Engineer: The target is a FeoC like transcriptional regulator from Chromatiaceae: MLADVRAYLRERPLASLQDIALHLKVPPEVAQELCAVWVRKGRAERIDCASGCANCQLCQGPPAELYRWRD

The starting design is a nanobody: EVQLLESGGGLVQPGGSLRLSCAASGRTVSGFIMAWFRQAPGKERELVSEILPNGKTDYADSVKGRFTISRDNSKNTLYLQMNSLKPEDTAVYYCNALQVVGGFTKQYWGQGTLVTVSS

Structure prediction before any mutation:
């Protein structure tokens, strides 16, 4: 599962938690825990898309939990 | 629907420079994450650089200090300035545009432009 998250994130500039959960066929809570492992290792970055932030045009809809791979 | 068209690839000697362009059509991409990927023969496609809507940039370690990503929202166009080119930079370079809508992401890819760095 961890390697699948790494491979998925490396194929794109960014992925949402919903994208990752759908890809892995797991609940969002499981996907979030897997992503958190990579973030704690310094190998992934979490980006929260919330109202009033510097990323206002990035998200068109509800707040989103986003991840990108860091080498 | 977004269409991406890369240009500017070619043959260049080691140490040379190239500037890649990616023209977006169909929609304005100023709110998208824009990125360059590359794929060398027999290797996995890898992220080279990305630029967020707020202008924040990031680079793969292998290209830091040599490549510069930029965007011109008035021309709906993404650029990659590649300096101090090395043979290991030889690859097909792809433009990527990514939008976050409804809690999901959607990617658009260009067809790629070939960069060959050889003596």
């Amino acid at each position: 599962m961890l390697a699948d998250v790494r491979a998925y994130l490396r194929e794109r500039p960014l992925a949402s938690l919903q994208d990752i959960a759908l890809h892995l066929k797991v609940p969002p809570e499981v996907a979030q825990e897997l992503c958190a492992v990579w973030v704690r290792k310094g190998r992934a970055e979490r980006i929260d898309c919330a109202s009033g932030c510097a990323n206002c045009q990035l998200c068109q809809g509800p707040p989103a939990e986003l991840y990108r791979w860091r080498d | 629907e977004v269409q991406l068209l890369e240009s500017g690839g070619g043959l260049v000697q080691p140490g040379g420079s190239l500037r890649l362009s990616c023209a977006a059509s169909g929609r304005t991409v100023s709110g998208f994450i824009m990125a360059w990927f590359r794929q060398a023969p027999g290797k996995e496609r890898e992220l080279v650089s990305e630029i967020l809507p707020n202008g924040k940039t990031d680079y793969a370690d292998s290209v830091k200090g040599r490549f510069t990503i930029s965007r011109d929202n008035s021309k709906n166009t993404l650029y990659l300035q590649m300096n101090s080119l090395k043979p290991e930079d030889t690859a097909v370079y792809y433009c990527n545009a990514l939008q976050v809508v409804g809690g999901f992401t959607k990617q658009y890819w260009g067809q790629g432009t070939l960069v060959t760095v050889s003596s």

How does it sit?

Analyst: Every structure and outcome here is computed, not measured, and numbering runs sequentially along each chain. Binder Ile33, Ala35, Phe37, Asn96 and Leu98 gather around target loop residue Pro13. In CDR3, Val100 packs against target Leu58 and Leu66, while Phe104 and Thr105 meet target Asp19 on a helix. Binder Glu50 forms a salt bridge with target Arg68.

Engineer: Good or bad for binding: N96S+G102Q?

Analyst: Bad, by prediction. In CDR3, Asn96 rests on target Pro13 and Gly102 grazes target Gln18 and Gln60. The variant has no reliable pose, so neither substitution can be singled out.

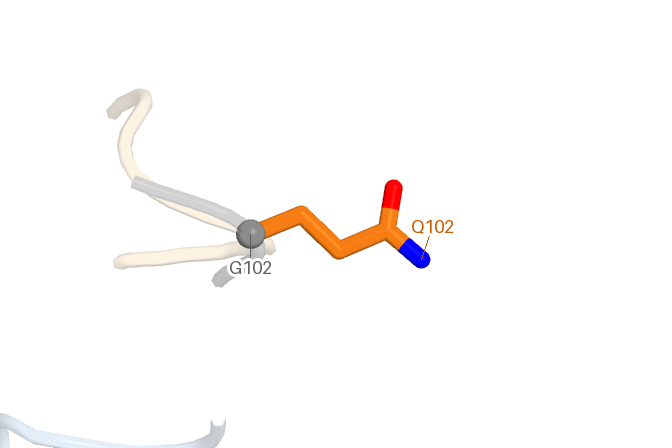
G102Q, with no target residue near enough to draw; close-ups show old side chains gray, new ones orange and target residues blue. Dashes in these pictures mark polar contacts in a single prediction; only those that persist from model to model count as bonds in the text.

Engineer: Would the binder bind better or worse after G103N+T105R?

Analyst: Far worse, the prediction says, with no dependable pose. Gly103's backbone hydrogen-bonds to target Ser16, and Thr105 bonds to target Asp19 through backbone and side chain. Arginine complements aspartate in charge but may be too long here.

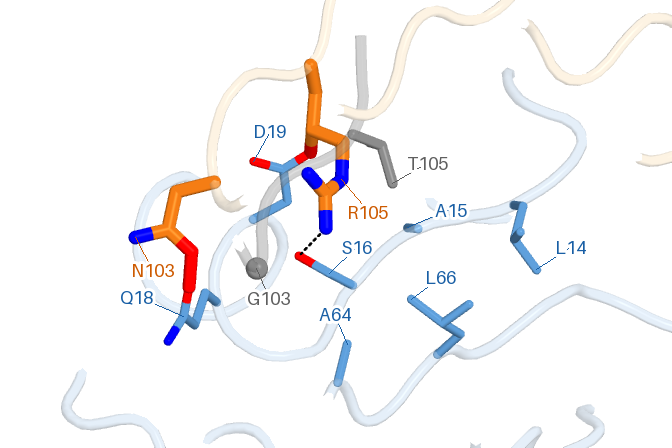
G103N+T105R beside target Ser16, Gln18 and Asp19.

Engineer: What is your best estimate for N96D+L98E?

Analyst: It greatly weakens binding, by this estimate. Both original residues touch target Pro13, and Leu98 also covers target Leu14. No convincing pose remains, plausibly because burying two carboxylates against a nonpolar patch is costly.

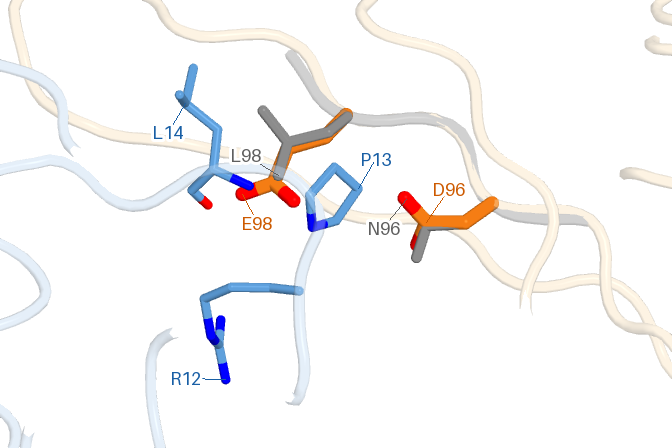
N96D+L98E laid onto the earlier pose, near target Arg12, Pro13 and Leu14.

Engineer: How would I33Y change engagement with the target?

Analyst: It strengthens predicted engagement, and this design becomes the parent sequence. In CDR1, tyrosine keeps isoleucine's contacts with target Pro13 and Leu14 but leaves Leu58. Binder Ala35 and Phe37 lose some packing, while Gln99 reaches target Gln60, Phe104 reaches target Leu22, and Val100 adds a backbone bond to target Leu58. The benefit may come from that resettling of CDR3.

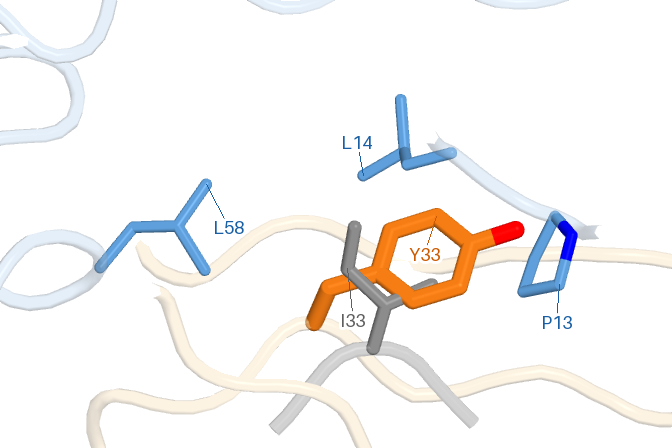
I33Y with target Pro13, Leu14 and Leu58.

Engineer: Is V101T+F104V good or bad for binding?

Analyst: Bad, as modelled. Binder position 101 only brushes target Gln60 either way. Phe104 spans target Gln18, Asp19 and Leu22, whereas valine reaches just Gln18, so lost coverage of the helix is a plausible cause.

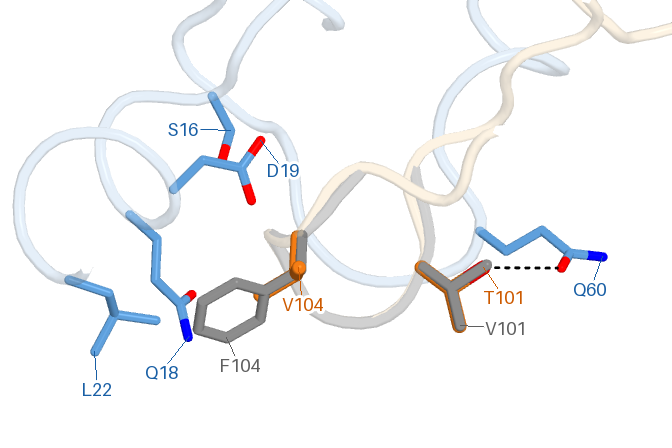
V101T+F104V near target Gln18, Asp19, Leu22 and Gln60.

Engineer: Better or worse after G102M?

Analyst: Neither; predicted binding is similar, and the parent sequence stays. Methionine keeps glycine's backbone hydrogen bond with target Gln60 and adds packing on target Pro62. There seems to be room for a side chain, but little reward.

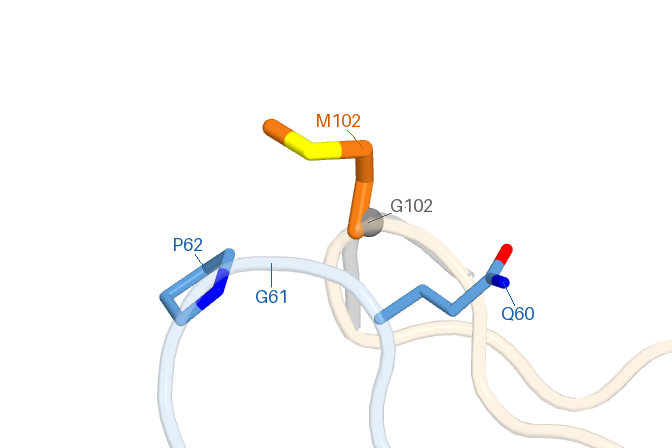
G102M alongside target Gln60, Gly61 and Pro62.

Engineer: Does G31Q+Y33W strengthen, weaken or preserve binding?

Analyst: Weakens, by this estimate. In CDR1, Gly31's backbone bond with target Leu58 gives way to glutamine packing on target Gln57. Tryptophan keeps target Pro13 but trades Leu14 for Leu58, and binder Gln99 leaves target Gln60. Either substitution could be responsible.

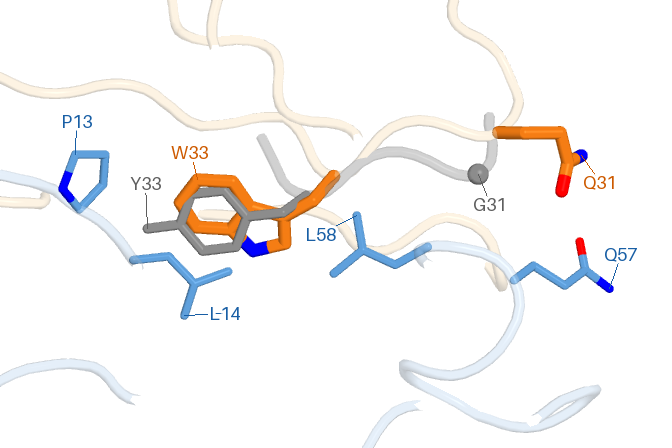
G31Q+Y33W among target Pro13, Leu14, Gln57 and Leu58.

Engineer: What would Y33I+V101P do to engagement?

Analyst: It sharply weakens predicted engagement, leaving no trustworthy pose. The starting design docks with Ile33 against target Pro13 and Leu14, which points to the proline. Val101 hardly meets target Gln60, but proline restricts the backbone and could distort this stretch of CDR3.

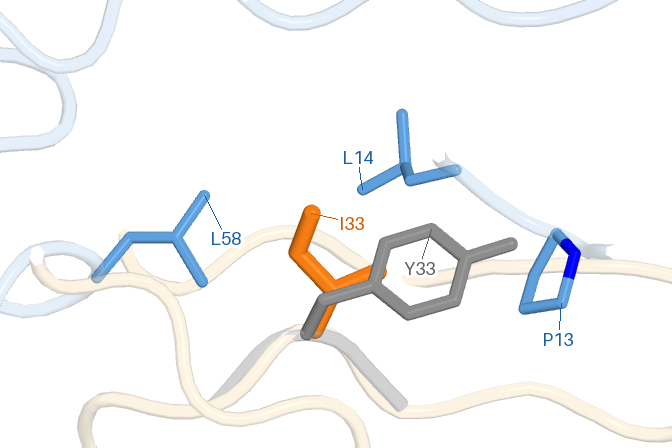
Y33I laid onto the earlier pose, with target Pro13, Leu14 and Leu58.

Engineer: Good or bad: F104I+T105S?

Analyst: Very bad, in the prediction, with no settled pose. Isoleucine lacks the ring that covers target Gln18, Asp19 and Leu22. Serine keeps a hydroxyl but lacks threonine's methyl, which may help it pack by target Ala15 and Asp19.

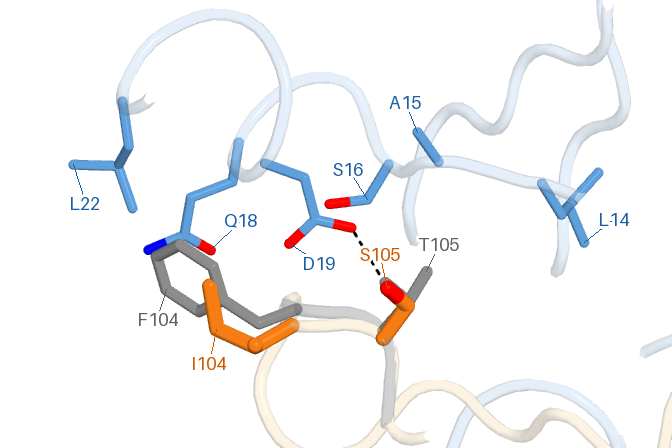
F104I+T105S facing target Ala15, Gln18, Asp19 and Leu22.

Engineer: Would binding be better or worse after Y33L+N54T?

Analyst: Better, as computed, and both substitutions enter the parent sequence. Leucine holds target Pro13 and Leu14 as tyrosine does, while binder Ala35 and Phe37 regain target Pro13 and Arg12, respectively. In CDR2, threonine drops asparagine's hydrogen bond to the backbone of target Ala54 but packs on both Ala54 and Asn55. Binder Phe104 loses target Leu22. The fit may be snugger overall, though the credit cannot be divided.

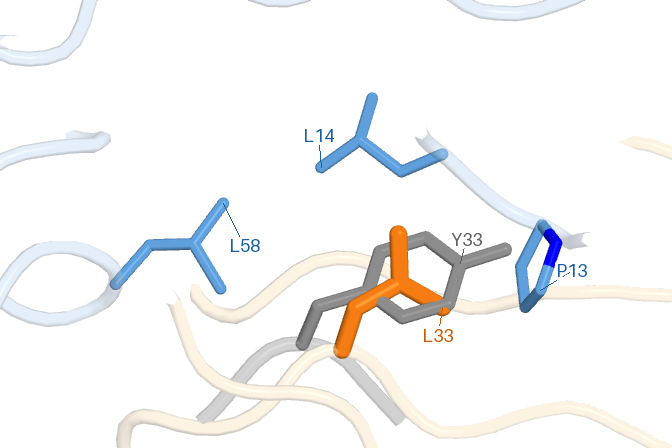
Y33L against target Pro13, Leu14 and Leu58.

Engineer: What do you estimate for Q99E+V101I?

Analyst: It weakens binding, by this estimate. Gln99 packs on target Gln60 and Val101 skims it; neither replacement holds a steady contact. Binder Lys56 also loses its salt bridge with target Glu45. A charge may suit position 99 less than an amide.

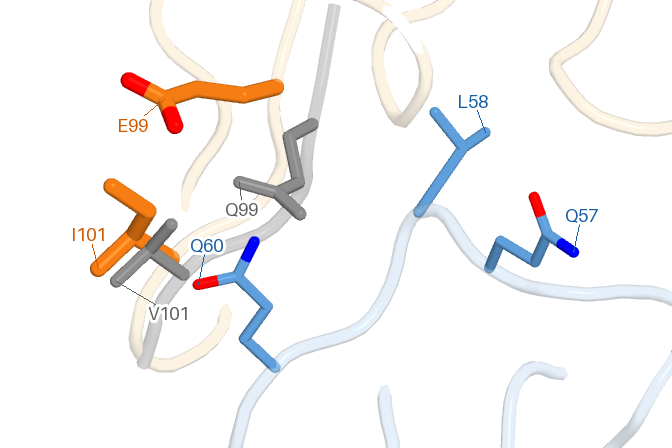
Q99E+V101I near target Gln57, Leu58 and Gln60.

Engineer: How would V100Q change engagement?

Analyst: It weakens engagement in the model. Val100 packs on target Leu58, Cys59 and Leu66 and pairs backbones with Leu58 and Gln60. Glutamine hydrogen-bonds to the backbone of Leu58 and Cys59, but loses that pairing and packs only on Leu58. The site seems to prefer a compact hydrophobic residue.

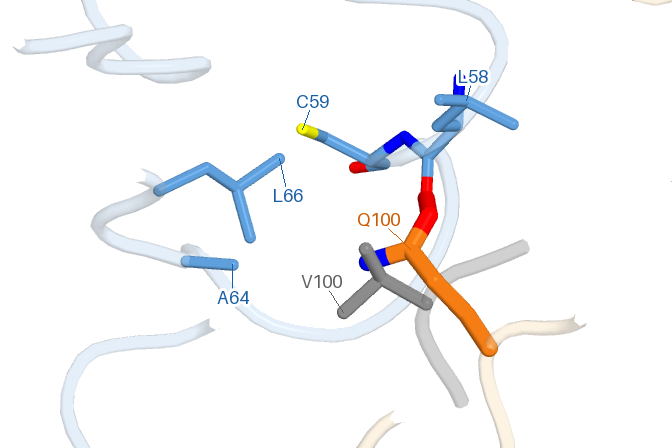
V100Q with target Leu58, Cys59 and Leu66.

Engineer: Good or bad for binding: D58Y+G103S?

Analyst: Bad, computationally. Binder Asp58 in CDR2 forms a salt bridge with target Arg70, which tyrosine exchanges for packing on Arg68 and Arg70. Ser103 keeps the backbone bond to target Ser16 and adds contact with Gln18. The lost charge pair is a reasonable suspect, though untested alone.

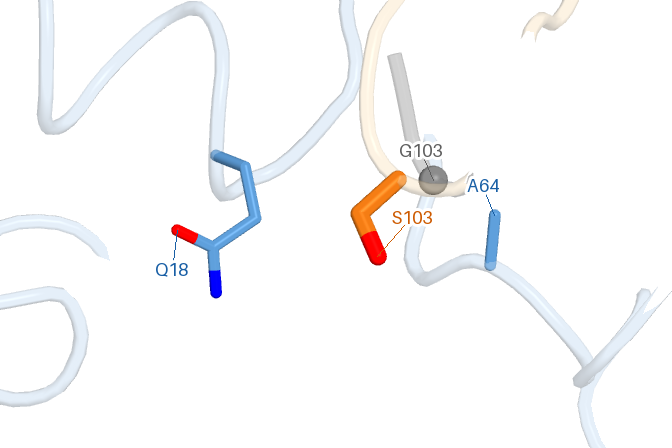
G103S beside target Gln18 and Ala64.

Engineer: Better or worse with R27S+F32N?

Analyst: Much worse, by prediction. In CDR1, Arg27 only grazes target Gln60, and serine has no steady contact; position 32 brushes target Leu58 either way. Such slight contacts don't explain the drop. Perhaps these residues support the loop's shape.

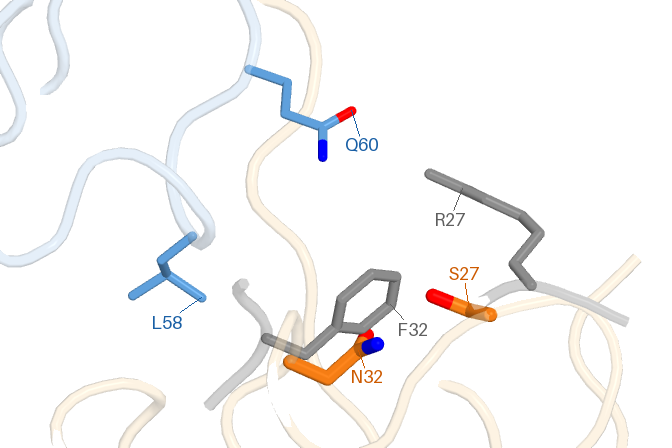
R27S+F32N near target Leu58 and Gln60.

Engineer: Does L52W strengthen, weaken or preserve binding?

Analyst: Preserves it, by this estimate, so the parent sequence stands. Leu52 in CDR2 lightly touches target Ile47, Asn55 and Arg68, while tryptophan packs on target Leu14, Ile47 and Leu58. That gain may be offset as binder Glu50 and Thr54 lose some packing and Lys56 loses target Glu45.

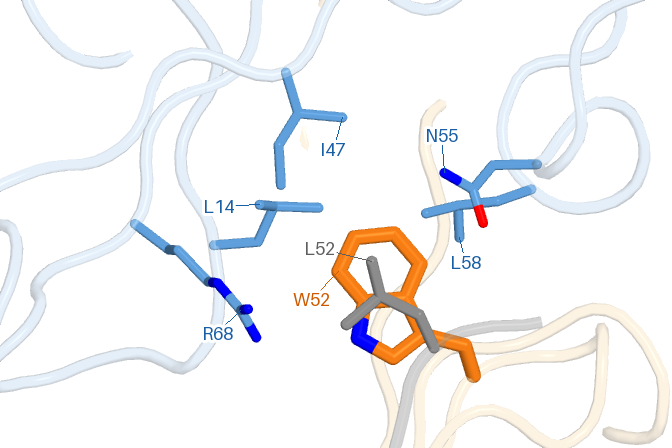
L52W among target Leu14, Ile47, Asn55, Leu58 and Arg68.

Engineer: How does engagement respond to F104L+T105L?

Analyst: It is predicted to weaken greatly. Unlike phenylalanine, Leu104 reaches target Gln18 without Asp19. Leu105 adds packing on target Leu14 and keeps the backbone bond to Asp19, but has no hydroxyl for the side-chain bond. Extra nonpolar contact apparently cannot make up for these losses.

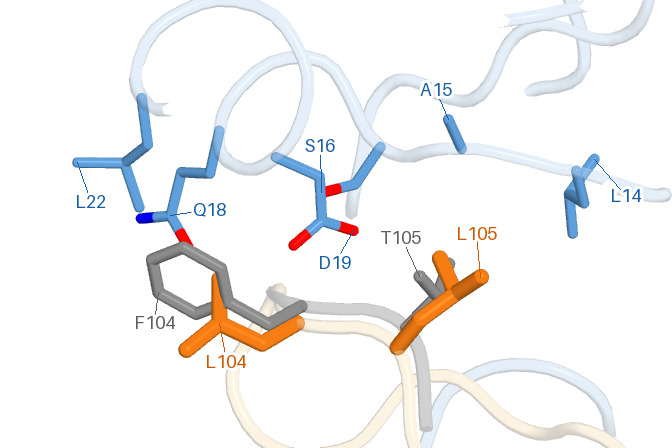
F104L+T105L by target Leu14, Ala15, Gln18 and Asp19.

Engineer: Is L52N good or bad?

Analyst: Bad, as predicted. Asparagine retains only leucine's faint contact with target Asn55. Binder Glu50, Thr54 and Lys56 lose the same contacts as with tryptophan, probably without comparable packing in return.

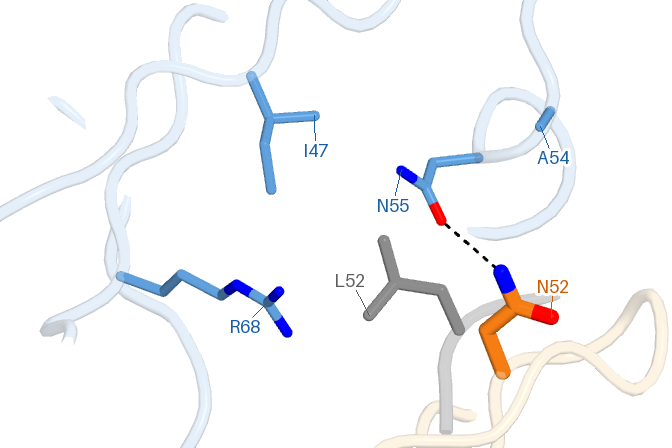
L52N near target Ile47, Asn55 and Arg68.

Engineer: Which design is best overall?

Analyst: The one carrying I33L+N54T relative to the start: EVQLLESGGGLVQPGGSLRLSCAASGRTVSGFLMAWFRQAPGKERELVSEILPTGKTDYADSVKGRFTISRDNSKNTLYLQMNSLKPEDTAVYYCNALQVVGGFTKQYWGQGTLVTVSS

It is predicted to bind far better than the starting design, with moderate confidence in the interface.

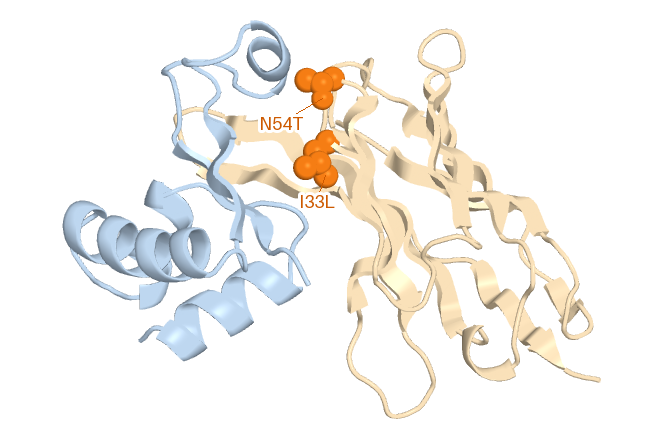
The final complex, target pale blue and binder pale orange, with side chains that differ from the start as orange spheres.

Engineer: What does this target want from a binder?

Analyst: The predictions favor nonpolar cover for target Pro13 and Leu14, from binder Leu33 and Leu98, with Thr54 nearby against target Ala54 and Asn55. They favor compact Val100 against target Leu58 and Leu66, and a CDR3 backbone able to bond with target Ser16, Leu58 and Gln60. At target Asp19, they favor aromatic Phe104 and hydroxyl-bearing Thr105, although those were only changed in paired substitutions. Acidic binder Glu50 and Asp58 complement target Arg68 and Arg70.

Extra bulk at binder positions 52 and 102 is tolerated without predicted gain. The models argue against acids facing target Pro13, proline at binder position 101, glutamine at 100, asparagine at 52, and replacing Arg27 and Phe32 together merely because they make little contact.